# Shaping a nanobody against a DprA winged helix protein

The target is a DprA winged helix domain-containing protein from Nitrospira.

Target sequence: MVHPSISPTSEGLILDLLGLRNSLTLEQVVTLLPELSWNQVFKTVDELSRRGEIILLRRGFEYEIERMSSKARVLACAG

Starting nanobody, numbered sequentially along the chain: QVQLQESGGGLVQAGGSLRLSCAASEHLSSDSSLGWFRQAPGKEREFVAAIIWITDRTYYADSVKGRFTISRDNAKRTQYLQMSSLKPEDTAVYYCAAGLKIKPVRREENYDYWGQGTQVTVSS

Here is the predicted structure of the unmutated complex.
Amino acid sequence: MVHPSISPTSEGLILDLLGLRNSLTLEQVVTLLPELSWNQVFKTVDELSRRGEIILLRRGFEYEIERMSSKARVLACAG
Amino acid sequence: QVQLQESGGGLVQAGGSLRLSCAASEHLSSDSSLGWFRQAPGKEREFVAAIIWITDRTYYADSVKGRFTISRDNAKRTQYLQMSSLKPEDTAVYYCAAGLKIKPVRREENYDYWGQGTQVTVSS
């Protein structure tokens, strides 16, 4: 049997942060989740953005992320 | 202008416990980091512990991990450092600090406001 895993994924951790604050820079994400490397953060953000779960914005030399609106995500899933 | 006031320092025997408090003169935003640093005579000031308001995540220096606990009470605008299993090498002036932006918590230059410090002395 598989014990219910409360193994926070990189995706789950980043989406949880965006539930607490609408937008974050990647530097802030790394600061808030020191268990994730920069490479893990970049990879995860890229994957979430490609799937439309977050919005990746460039501001000068920084990247910011925002969670896609709840209404938009629900509509996309329902088809 | 935020003012921070520490209290709770004093003399304690090795193995004992002590709780430091730090009260802020006004509410801080959810972007704030609340931290503790310490400085022993003849040494550089070093990071002890921090808590980030928005996540409630806590961070500790390796030397205090498992022995010290940082917490906060937003209603009272106060943060606490509960120190247990104290050792003579914990003897230092302890400073509370507040940073207004989400930045790496272990670097003292990321904190904008500082208390005056409170002496903690651990006798053997």

All structures and outcomes here are computed, not measured, and real binding may differ.

## The loops facing target Arg21 and Leu32

Is a mutant with serine in place of Asp31 and asparagine in place of Ile102 predicted to be a stronger binder than the starting design, our baseline? Asp31, in CDR1, forms a salt bridge with target Arg21. Ile102, in CDR3, rests against target Gln28, Thr31 and Leu32.

Prediction: No, it's weaker. The model cannot place it reliably. Losing a charge pair, making a hydrophobic contact polar, or both could be responsible.

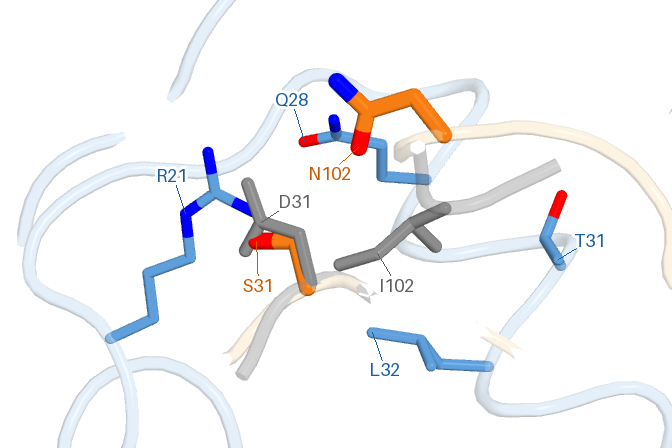
Ser31 and Asn102 overlaid on the baseline pose near target Arg21, Gln28, Thr31 and Leu32, with old side chains gray, new ones orange and target residues blue. These views use one predicted model apiece and draw its polar contacts as dashes; a bond that most other predictions lack is treated as absent in the text.

True or false: a mutant with leucine in place of Ile52 and isoleucine in place of Arg57 is expected to bind about as well as the baseline? In CDR2, Ile52 touches target Leu32, and Arg57 forms a salt bridge with target Glu35.

Prediction: False; it binds worse. Its position on the target is uncertain. Isoleucine cannot pair with glutamate, and leucine branches differently from the residue it replaces, so either substitution may hurt.

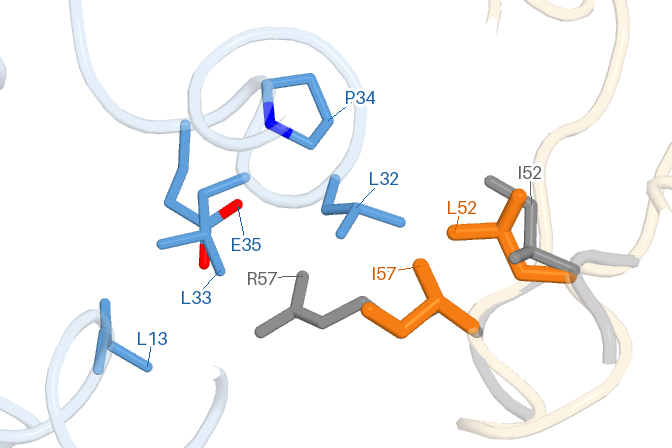
Leu52 and Ile57 overlaid on the baseline pose near target Leu32, Pro34 and Glu35.

Is modelled binding gained or reduced with leucine in place of Ile54 and asparagine in place of Ile102? Ile54, in CDR2, lies against target Leu20 and Arg21, while Ile102 meets target Gln28, Thr31 and Leu32.

Prediction: Reduced. No dependable binding mode emerges. Both mutants carrying Asn102 fall behind, which suggests that a polar amide suits this spot poorly, though neither tests it alone.

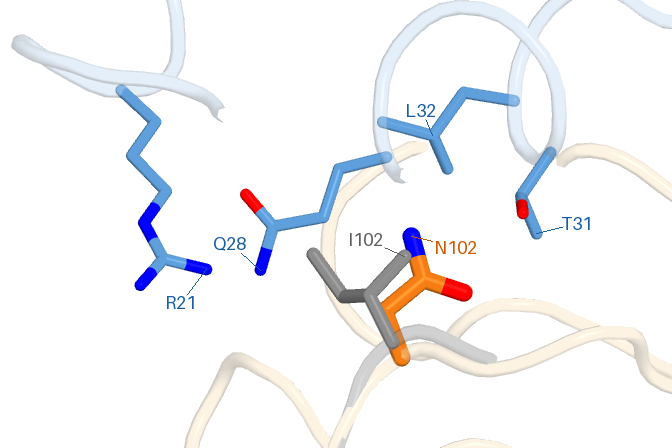
Asn102 overlaid on the baseline pose near target Gln28, Thr31 and Leu32.

## CDR2 along target Leu32 and Pro34

Is the nanobody predicted to bind more strongly with leucine in place of Ile52 and isoleucine in place of Thr55? Ile52 contacts target Leu32, and its CDR2 neighbor Thr55 only grazes target Leu17, Leu20 and Leu32.

Prediction: No, it is expected to bind more weakly. The model is unsure where it sits. Extra hydrophobic surface near leucines is evidently not enough, and the shape of Leu52 or the missing threonine hydroxyl may matter more.

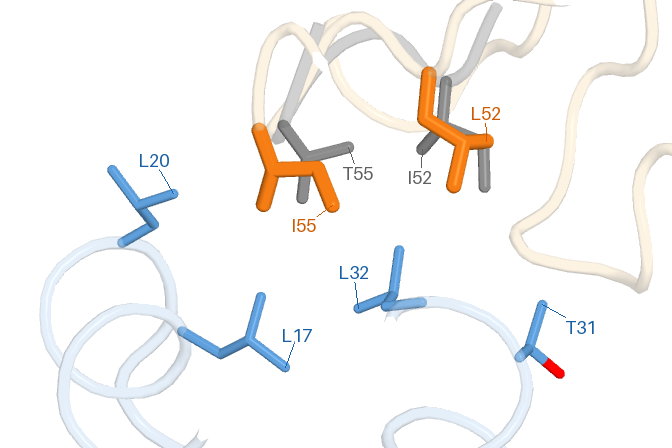
Leu52 and Ile55 near target Leu17, Leu20, Thr31 and Leu32.

True or false: leucine in place of Tyr59 leaves computed binding about the same? This CDR2 tyrosine leans on target Pro34.

Prediction: False; the mutant binds better. Leu59 keeps the Pro34 contact, and the rest of the loop engages further. Ile54 reaches target Leu32, Thr55 hydrogen-bonds to that residue's backbone, and Arg57 settles against Pro34. The smaller side chain probably lets CDR2 sit closer. This mutant becomes the baseline.

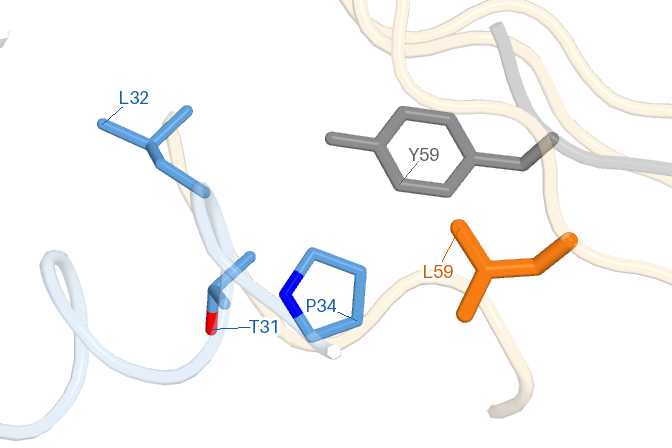
Leucine in place of Tyr59, near target Thr31, Leu32 and Pro34.

Do we gain or lose predicted binding with alanine in place of Ile54 and tyrosine in place of Lys103? Ile54 now spans target Leu20, Arg21 and Leu32, while Lys103, in CDR3, just brushes target Thr31.

Prediction: We lose a great deal. The model finds no convincing placement. Alanine is probably too short to cover what isoleucine does, although the tyrosine ring could also interfere.

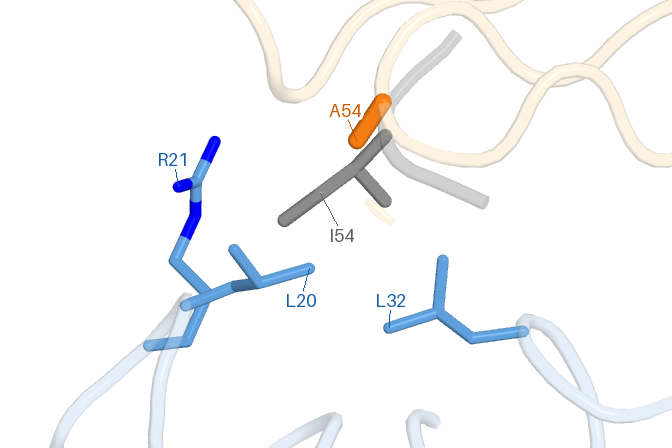
Ala54 overlaid on the baseline pose near target Leu20, Arg21 and Leu32.

Is a mutant with threonine in place of Ile52 expected to be a stronger binder? The isoleucine sits against target Leu32.

Prediction: No, it's weaker. Its pose is unreliable, and this time a single substitution is responsible. Threonine branches like isoleucine but is shorter and carries a hydroxyl, likely a poor match for a leucine surface.

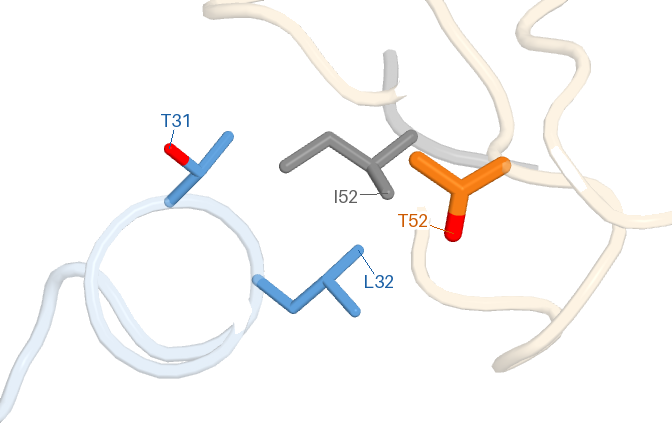
Threonine in place of Ile52, near target Thr31 and Leu32.

True or false: a mutant with leucine in place of both Asp31 and Ile54 is predicted to bind about as well as the baseline? Asp31 pairs with target Arg21, and Ile54 touches target Leu20, Arg21 and Leu32.

Prediction: False; it binds better. Leu31 has no lasting contact, Leu54 keeps the isoleucine's partners, and Ile52 now also reaches target Pro34. Improved CDR2 packing may outweigh the lost salt bridge, but the substitutions cannot be credited separately. Both enter the baseline.

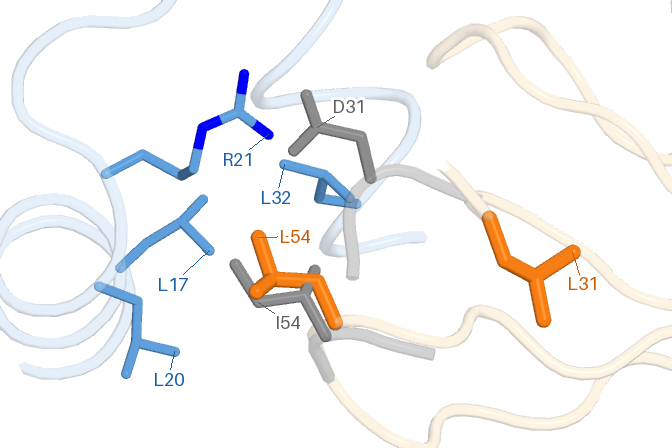
Leu31 and Leu54 near target Leu17, Leu20, Arg21 and Leu32.

Is computed binding gained or reduced with phenylalanine in place of Ile52 and tryptophan in place of Thr55? Ile52 contacts target Leu32 and Pro34. Thr55 nestles against Leu32 and hydrogen-bonds to its backbone.

Prediction: Sharply reduced. The model cannot settle on a complex. Large rings probably crowd this close-fitting stretch, and tryptophan also removes the threonine hydroxyl.

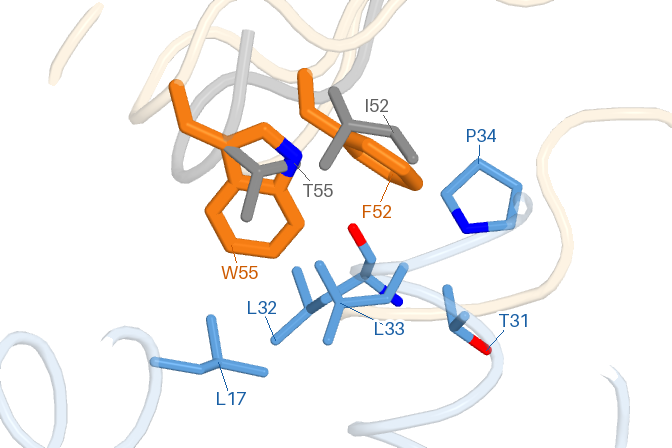
Phe52 and Trp55 overlaid on the baseline pose near target Leu17, Leu32 and Pro34.

## The rim and the core

Is proline in place of Glu108 expected to make a stronger binder? This CDR3 glutamate has no consistent contact with the target.

Prediction: No, it binds about as well. Proline makes no steady contact either, so the position seems to contribute little. The baseline keeps Glu108.

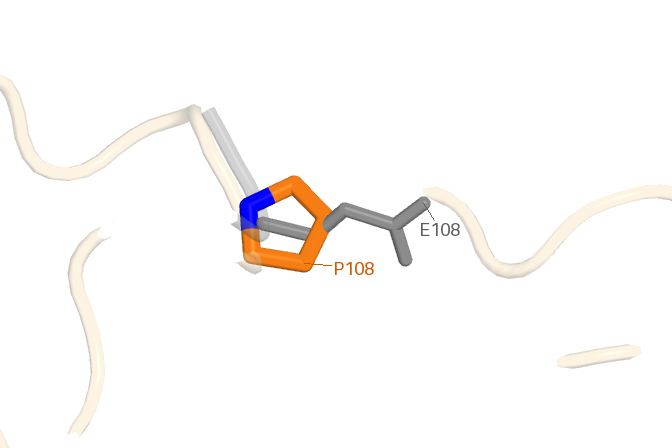
Proline in place of Glu108, with no target residue close enough to draw.

True or false: on the current baseline, threonine in place of Ile52 makes little difference? The isoleucine now touches target Pro34 as well as Leu32.

Prediction: False; binding is far worse. Again no trustworthy pose appears. The drop is larger than before, perhaps because Ile52 now has more hydrophobic packing to lose.

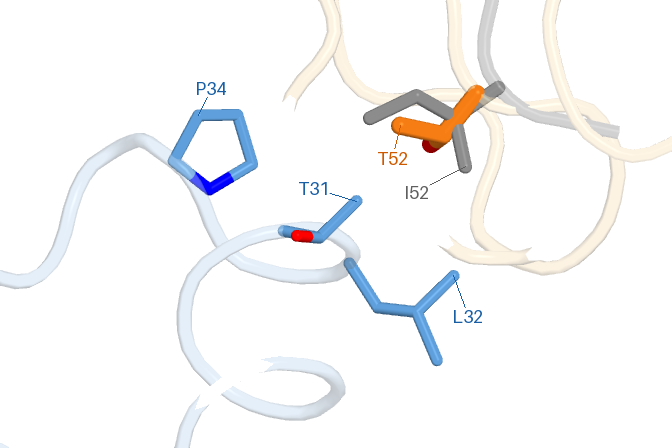
Threonine in place of Ile52, near target Thr31, Leu32 and Pro34.

## Around target Arg21

Is modelled binding gained or reduced with aspartate back in place of Leu31 and leucine in place of Trp53, in CDR2? Neither existing residue holds a steady contact with the target.

Prediction: Gained. Asp31 restores the salt bridge to target Arg21, nanobody Ser30 hydrogen-bonds to the same arginine, and nanobody Pro104 meets target Glu27. Leu53 stays out of regular contact. The charge pair is a plausible cause, but removing the bulky tryptophan may also help the loops settle. Both substitutions join the baseline.

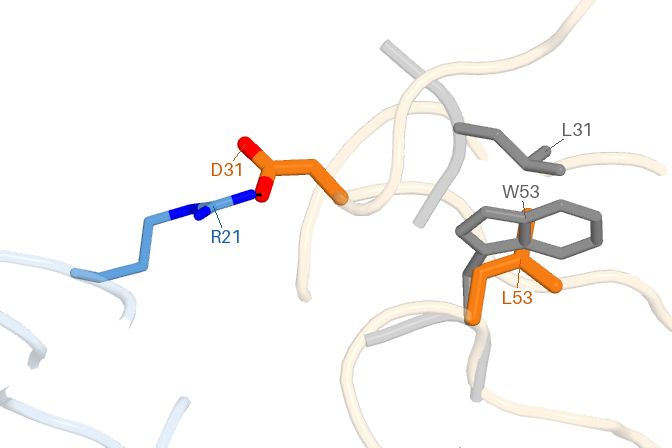
Asp31 and Leu53 near target Arg21, with the previous nanobody overlaid on the new pose.

Is a mutant with alanine in place of Ser30 and glutamate in place of Lys101 predicted to be a stronger binder? Ser30, in CDR1, hydrogen-bonds to target Arg21. Lys101, in CDR3, has no stable target partner.

Prediction: No, it binds about as well. Ala30 only skims Arg21, and Glu101 finds no partner either. Both substitutions seem tolerated, unless their effects cancel. Neither is kept.

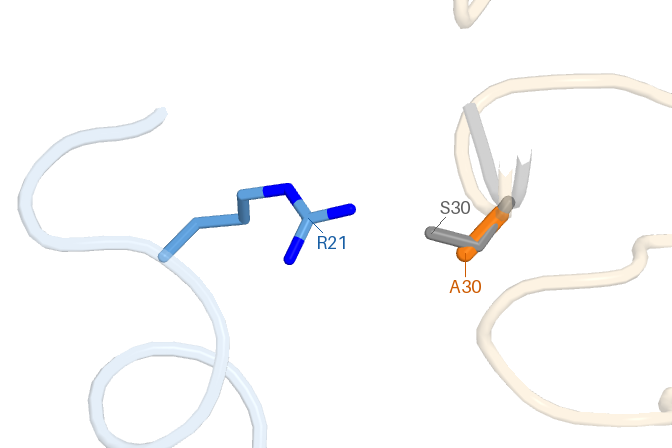
Alanine in place of Ser30, near target Arg21.

True or false: alanine in place of Ser30 alone, removing the hydrogen bond to target Arg21, leaves computed binding about equal?

Prediction: True, about equal. Alanine makes only glancing contact, so the hydrogen bond appears dispensable, perhaps because Asp31 already engages the arginine. The baseline retains Ser30.

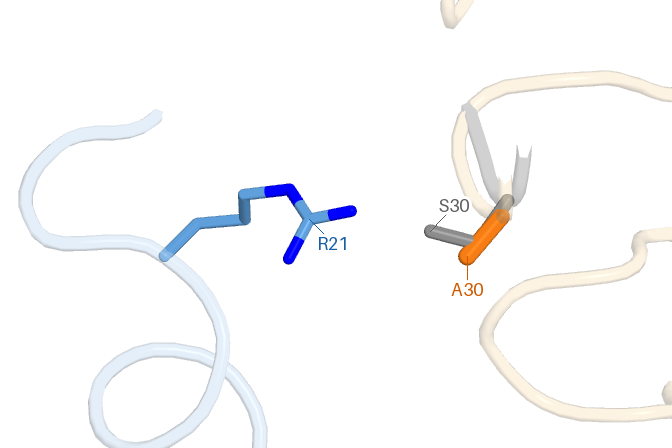
The lone substitution of alanine for Ser30, near target Arg21.

## CDR3 and CDR2 around target Thr31 and Leu32

Do we gain or lose predicted binding with methionine in place of Ile102 and asparagine in place of Lys103? Ile102 rests on target Gln28, Thr31 and Leu32, and Lys103 lightly touches Thr31.

Prediction: We lose some. Met102 keeps target Gln28 and Leu32 but trades Thr31 for Leu24, while Asn103 still only brushes Thr31. Flexible methionine may fit less snugly than branched isoleucine, though Asn103 could share the blame.

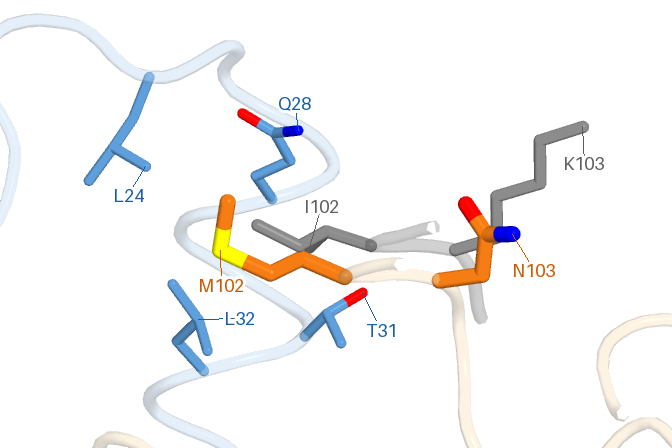
Met102 and Asn103 near target Leu24, Gln28, Thr31 and Leu32.

Is the nanobody expected to bind more strongly with proline in place of Ile52 and arginine in place of Pro104? Ile52 lies against target Leu32 and Pro34, and Pro104, in CDR3, against target Glu27.

Prediction: No, its modelled binding is far weaker. Pro52 has no steady contact, and Arg104 grazes target Val30 and Thr31 without pairing with Glu27. Leu54 and Thr55 both lose their hold on target Leu32, including the backbone hydrogen bond. Proline may distort CDR2, although Arg104 could contribute too.

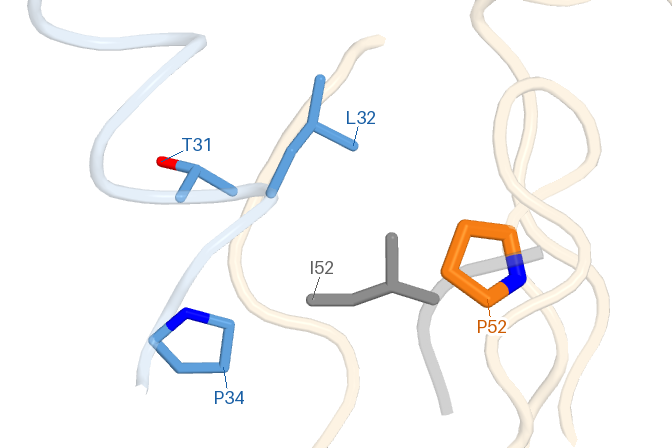
Proline in place of Ile52, near target Thr31, Leu32 and Pro34.

True or false: a mutant with glycine in place of Asp31 and proline in place of Ile52 roughly matches the baseline? Asp31 pairs with target Arg21, and Ile52 contacts target Leu32 and Pro34.

Prediction: False; it binds far worse. Gly31 and Pro52 make only faint contact with target Arg21 and Leu32, respectively. The hydrogen bonds from Ser30 and Thr55 disappear, as does the packing of Arg57 against target Pro34. Both Pro52 mutants lose the Thr55 bond, which points to a disturbed CDR2, possibly compounded here by the missing salt bridge.

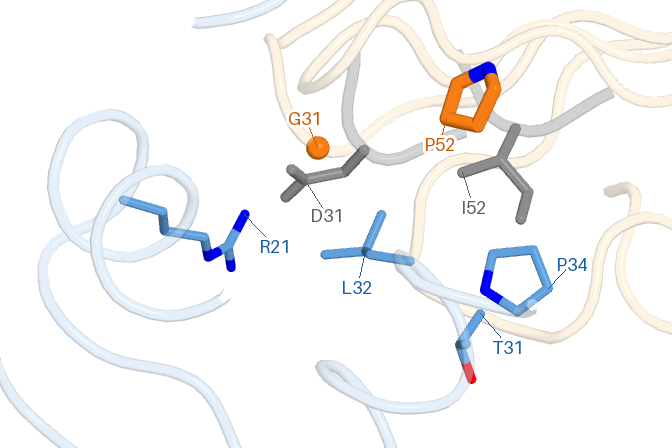
Gly31 and Pro52 near target Arg21, Thr31, Leu32 and Pro34.

## What this target wants

The best design has leucine in place of Trp53, Ile54 and Tyr59. It is predicted to bind far better than the starting nanobody, with a confidently modelled interface.

Final sequence: QVQLQESGGGLVQAGGSLRLSCAASEHLSSDSSLGWFRQAPGKEREFVAAIILLTDRTLYADSVKGRFTISRDNAKRTQYLQMSSLKPEDTAVYYCAAGLKIKPVRREENYDYWGQGTQVTVSS

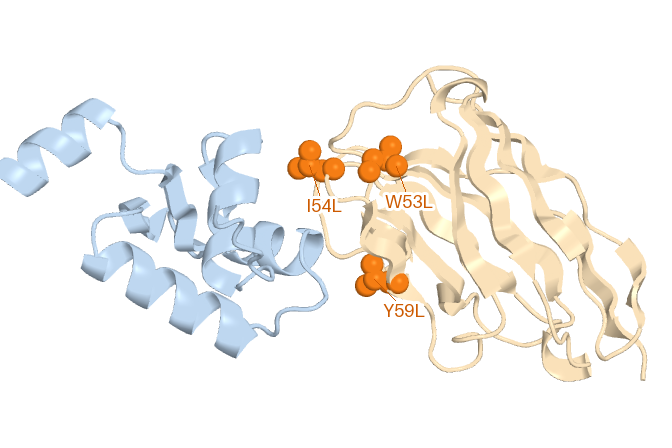
The final complex, with the target pale blue, the nanobody pale orange and side chains that differ from the start shown as orange spheres.

The predictions favor medium-sized aliphatic side chains around target Leu32 and Pro34. Nanobody Ile52 has the strongest case, since every mutant replacing it falls behind, including threonine on its own. Leu59 against Pro34 is the only isolated improvement. Leu54 covers target Leu20, Arg21 and Leu32, while Ile102 covers target Gln28, Thr31 and Leu32.

Around that core, the favored design has Thr55 hydrogen-bonding to the target backbone, Pro104 against target Glu27, and complementary charges: Asp31 for target Arg21 and Arg57 for target Glu35. None of these is tested alone, and one improved mutant does without Asp31. Nanobody positions 30, 101 and 108 tolerate the substitutions tried.

The predictions argue against threonine at position 52. From paired substitutions, they also caution against leucine, proline or phenylalanine there, alanine at 54, larger hydrophobic residues at 55, and asparagine or methionine at 102. Above all, they favor keeping CDR2 fitted closely against target Leu32 and Pro34.